Designing a minibinder for the delta subunit of ATP synthase

An arginine with two valines close by marks this site, setting a long, charged side chain beside a greasy stretch of helix. The target is the delta subunit of ATP synthase from Clostridia, or possibly one domain of it, and the binder has 69 residues.

Target: MTAVRYAAVLDELAVPQEELDRTVQILDSCPELKGMLESPVISKAQRGRVIDRVFPECVRNFLKAAADRGGIGEVAESIDIYREQRLKKAGIITAGLIYAEPPDAERLKKMEQFICRQYGASGVRWEMEENTSLIGGFTLRVNGREYDYSVLGRLKGLEQKLTWR

Starting binder: MSAREFRRELVERFFAGEFASIEEAERRLREFLDGILESDEGDSIEYARSIAELYAAYQEYRAERRRRR

That arginine is the target's R53, and the valines are V50 and V54. The binder meets the target mainly through its second and third helices. All structures and binding outcomes here are computed, not measured. Each round makes swaps in the binder and is compared with the template, the best design so far.

What does D40->G + S44->Q do? Loop residue D40 grazes target R53, while S44, in the third helix, hydrogen-bonds to target R22 and rests on V54.

Result: A large drop in affinity is expected. Q44 keeps the hydrogen bond but leaves V54, and the binder shifts, losing contacts with target V41 and I42. Glycine may loosen the loop, though either swap could be responsible.

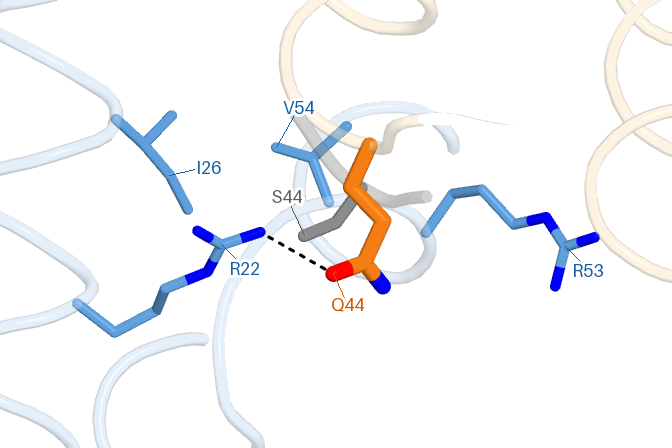
S44->Q by target R22, I26, R53 and V54, with the old side chain gray, the new one orange and target residues blue. Here and below, any dashes link polar atoms that lie close in one sampled model; the text counts only contacts that most of the models share.

How about D43->E + Y58->I? D43, in the loop, has no lasting contact, and Y58, in the third helix, lies against target V41.

Result: The pair is expected to reduce affinity sharply, and the binder cannot be placed reliably. No contacts are available to explain why.

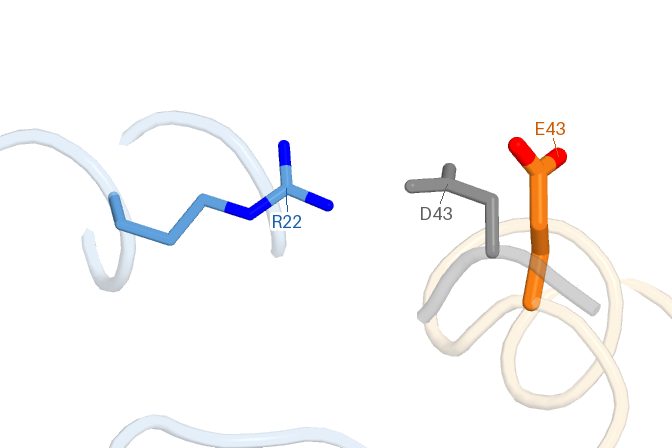
D43->E beside target R22.

What follows from Y47->L + Y55->W, both in the third helix? Y47 leans on target R53. Y55 covers target G35, M36 and S39, hydrogen-bonding to the serine.

Result: These swaps are expected to enhance affinity, and both enter the template. L47 touches target V54 as well as R53. W55 gives up the hydrogen bond but extends its coverage to target E32 and I42. Glycine has no side chain, so G35 plausibly leaves room for a broad ring, though the credit cannot be split between the swaps.

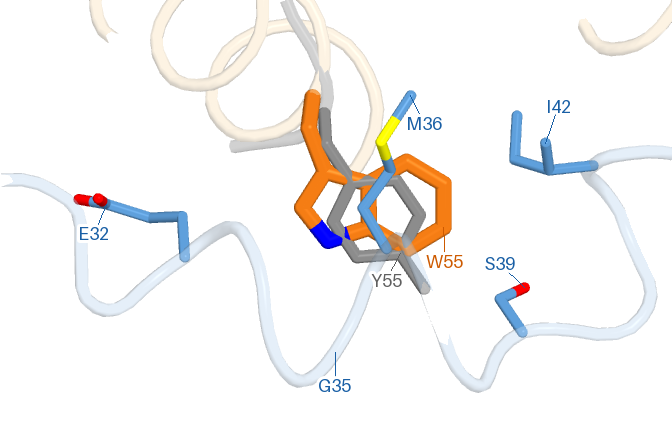
Y55->W against target E32, G35, M36, S39 and I42.

Where does E38->W + L47->Q lead? E38, in the second helix, skims target R49 and R53, and L47 sits on R53 and V54.

Result: Expected affinity falls. W38 finds no stable partner, and Q47 keeps R53 but loses V54. A polar amide is probably a poorer neighbor for valine than leucine is.

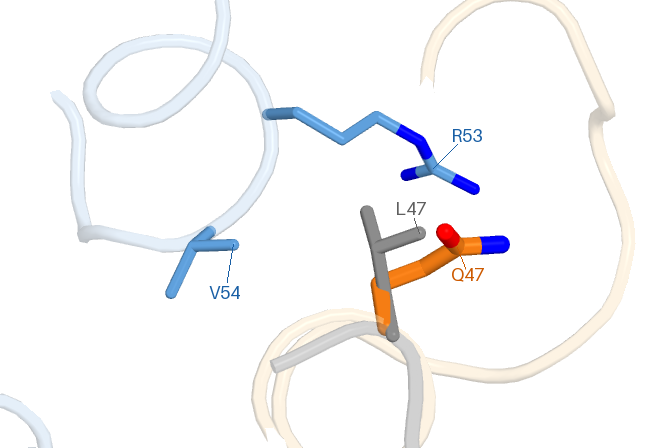
L47->Q near target R53 and V54.

What happens with R30->F + L37->K + W55->R? In the second helix, R30 hydrogen-bonds to target Q46 and the V41 backbone, and L37 lies across target R49, V50 and R53. W55 covers the patch around target G35 and M36.

Result: This set is expected to reduce affinity greatly, and no dependable pose emerges. Possible causes include lost side-chain hydrogen bonding, a lysine among arginines and the missing tryptophan ring.

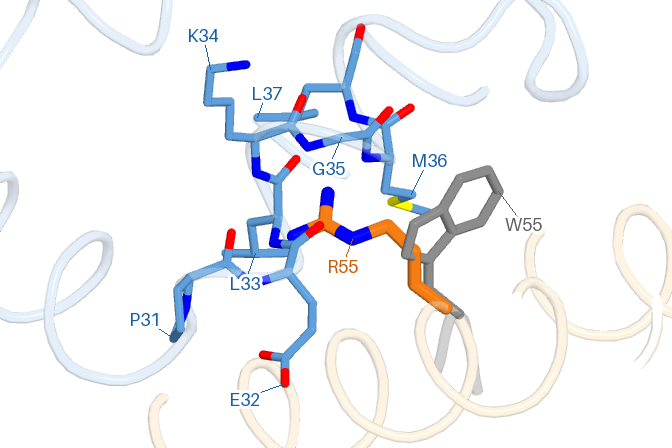
W55->R overlaid on the template's pose, with target residues P31 through L37.

And D34->Q + S44->W? D34, in the second helix, hydrogen-bonds to target Q46 and forms a salt bridge with R49. S44 contacts target R22 and V54.

Result: Affinity is expected to stay about level, so the template stands. Q34 keeps the hydrogen bond without the salt bridge. W44 settles on target R22, Q25 and I26, while binder D43 and I45 lose contact with R22. Gains and losses may cancel.

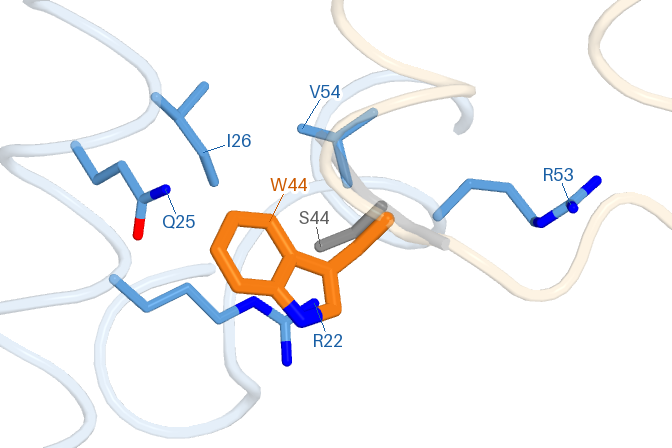
S44->W among target R22, Q25, I26, R53 and V54.

What comes of L29->A + W55->S? L29, in the second helix, presses on target I42, which W55 also reaches from the G35 patch.

Result: Much lower affinity is expected. Neither new residue reaches I42. S55 still touches target E32 and M36 and hydrogen-bonds to the E32 backbone, but that seems a poor trade for so much nonpolar surface.

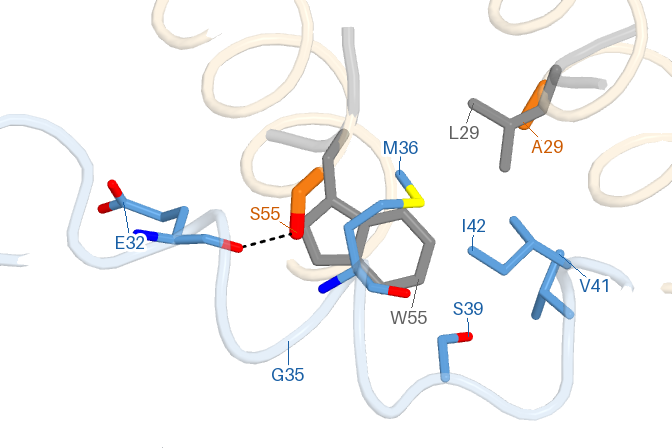
W55->S and L29->A facing target E32, G35, M36, S39, V41 and I42.

How does E38->W + A48->I fare? E38 only brushes target R49 and R53, and A48, in the third helix, sits against target V54.

Result: The swaps are expected to reduce affinity steeply. W38 now meets target A45 and R49, and I48 adds V50, but binder L33 loses target I42 and Q46. The added bulk may pry the second helix out of place.

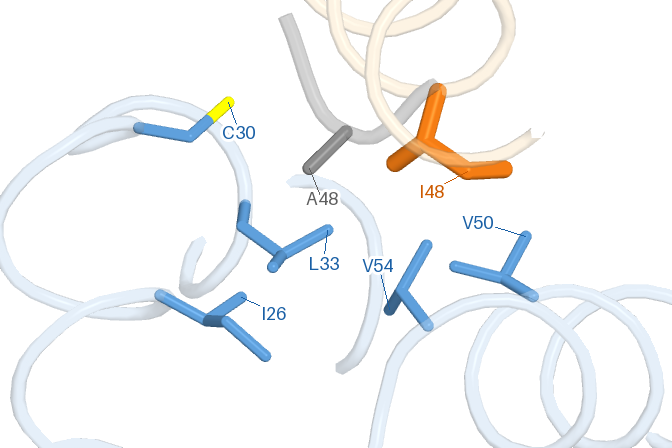
A48->I amid target I26, C30, L33, V50 and V54.

What about W55->E + Y58->T? These aromatic residues cover the target's G35 patch and V41, respectively.

Result: Expected affinity drops a long way. E55 stays over target E32, G35 and M36 but misses S39 and I42, and T58 loses V41. Smaller side chains cover less, and like charges at binder E55 and target E32 may repel.

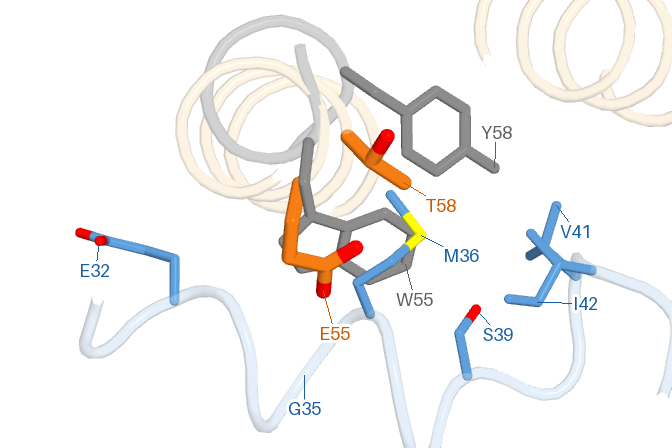
W55->E and Y58->T opposite target E32, G35, M36, S39, V41 and I42.

What is the effect of R30->E + L37->F + I45->E? R30 bonds to target V41 and Q46, and L37 spans R49, V50 and R53. I45, in the third helix, rests on target R22, Q25 and I26.

Result: A major reduction in affinity is expected. E45 gains a salt bridge to target R22 and a hydrogen bond to Q25, and F37 keeps leucine's packing partners. However, E30 loses its hydrogen bonds, and binder L33 comes off target I42, Q46 and V50. The new polar contacts apparently cannot make up for an unseated second helix.

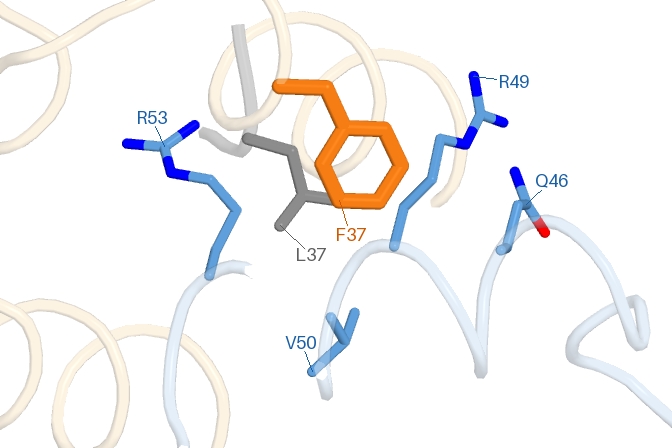
L37->F beside target Q46, R49, V50 and R53.

How does L37->E + E41->Q compare? Besides its packing, L37 hydrogen-bonds to target R53 through the backbone. E41, in the loop, has only glancing contact with R53.

Result: The pair is expected to reduce affinity. Q41 remains peripheral. E37 forms a salt bridge with target R49, but neither it nor binder L33 now packs on target V50. Covering that valine seems to matter more than pairing the charge.

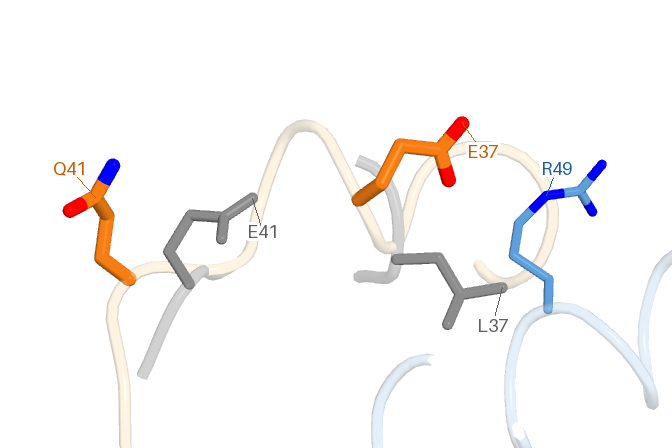
L37->E and E41->Q with target R49, the old binder overlaid on the new pose.

What does L37->R + D40->P + I45->V bring? L37 lies over target R49, V50 and R53, D40 has no lasting partner, and I45 contacts target R22, Q25 and I26.

Result: Weaker affinity is expected. R37 and V45 hardly reach the target, P40 stays clear of it, and binder L33 and I51 both lose target V50. Charge repulsion at 37 and a shorter side chain at 45 are plausible causes.

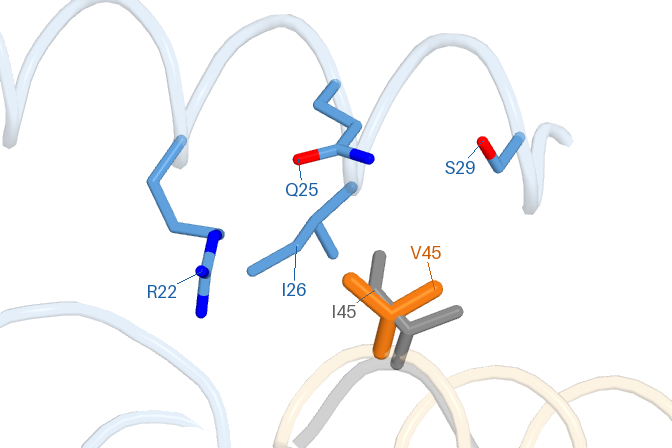
I45->V near target R22, Q25, I26 and S29.

What happens with E41->I + A56->R + E64->R? E41 grazes target R53, and neither A56 nor E64, both in the third helix, keeps a target contact.

Result: This set is expected to enhance affinity, and all three swaps join the template. I41 hydrogen-bonds to target R53 through the backbone, and R56 forms a salt bridge with target E32. R64 has no lasting partner, and binder Y58 slips off target V41. The new polar links probably help, though neither is tested alone.

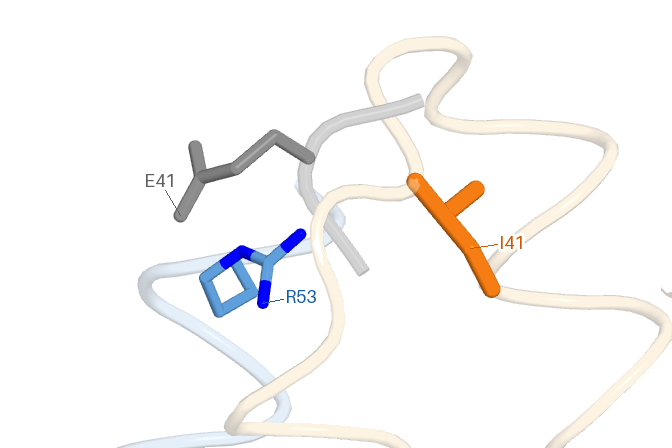
E41->I next to target R53.

Where does I41->K + I45->P take the design? I41 has its backbone bond to target R53, and I45 leans on R22, Q25 and I26.

Result: Expected affinity declines. K41 loses the bond, and P45 merely brushes target R22. Lysine may be repelled by R53, while proline offers less reach and may disturb the helix.

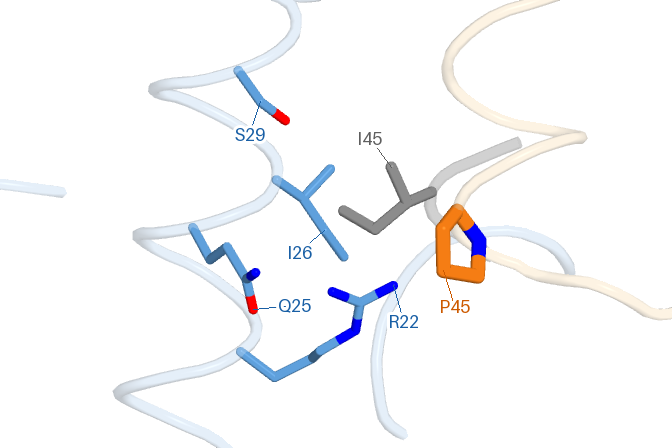
I45->P by target R22, Q25, I26 and S29.

How about L47->Q + A48->Y + W55->R? L47 touches target R53 and V54, A48 touches V54, and W55 covers the G35 patch.

Result: Affinity is expected to fall heavily, and the complex has no trustworthy pose. Tyrosine may crowd position 48 while the other swaps remove nonpolar packing, but this is conjecture.

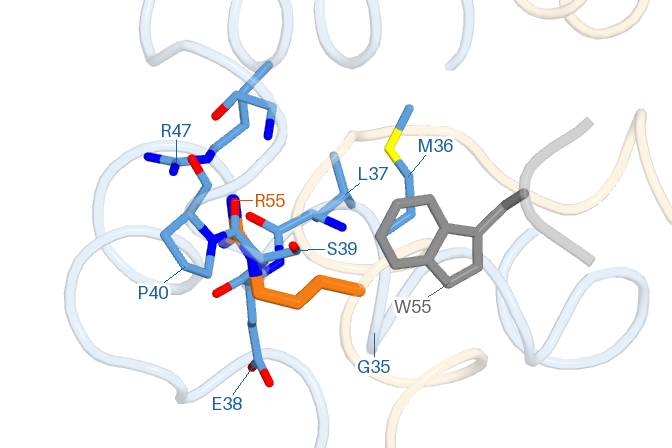
W55->R overlaid on the template's pose, with target G35 through P40, I42 and R47.

What follows from L37->S + S44->Q + W55->Y? L37 covers target R49, V50 and R53, S44 meets R22 and V54, and W55 stretches from E32 to I42.

Result: The combination is expected to reduce affinity severely, with no reliable placement. Tyrosine makes contacts at 55 in the starting design, so suspicion falls more on the other swaps, including the loss of leucine's cover over V50.

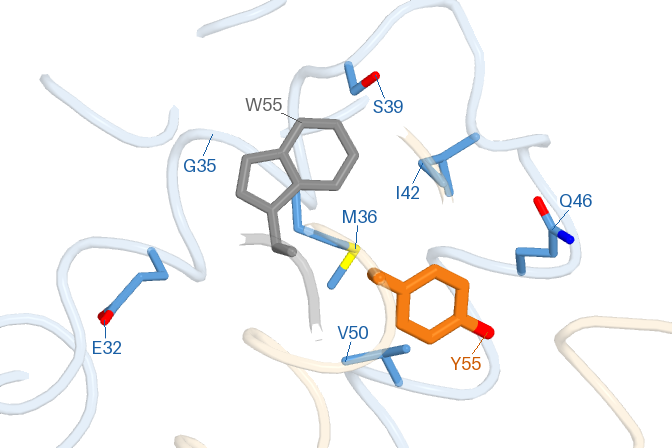
W55->Y with target E32, G35, M36, S39, I42, Q46 and V50.

And S44->I + A48->F + A52->E? These small third-helix residues face the target, S44 at R22 and V54, A48 at V54, and A52 at C30 and E32.

Result: Far lower affinity is expected, and the pose is uncertain. Phenylalanine may not fit at 48, and E52 would bring a negative charge up to target E32.

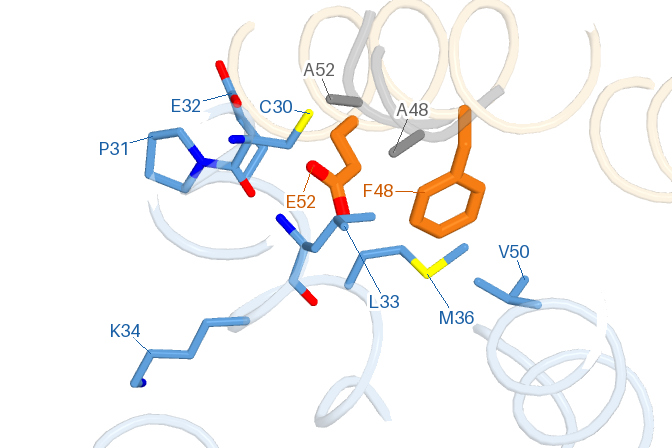
A48->F and A52->E overlaid on the template's pose, with target C30 through K34, M36 and V50.

The best design overall carries Y47->L + Y55->W + E41->I + A56->R + E64->R. It is expected to have higher affinity than the starting binder, and its interface is predicted with confidence.

Final binder: MSAREFRRELVERFFAGEFASIEEAERRLREFLDGILESDIGDSIELARSIAELWRAYQEYRARRRRRR

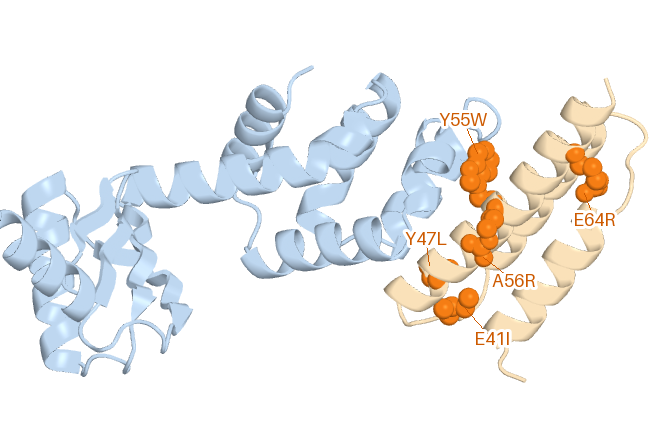
The final complex, with the target pale blue, the binder pale orange and side chains that differ from the start as orange spheres.

What does this target want? Swaps are never made singly, so each preference is an inference. The predictions favor a nonpolar core, with binder L29, L33, L37, L47 and I51 covering target I42, V50 and V54, and binder I45 on target I26. They also favor a broad aromatic at 55, ideally tryptophan, over target G35 and M36, and small residues at 48 and 52.

Around that core, the favored design pairs binder R30 with target Q46 and the V41 backbone, binder R56 with target E32, and the binder's loop backbone with target R53. Binder D34 and position 44 appear more adaptable. The predictions argue against bulk at 48, small or charged residues at 55, shortening I45, and giving up leucine at 37, even for a salt bridge.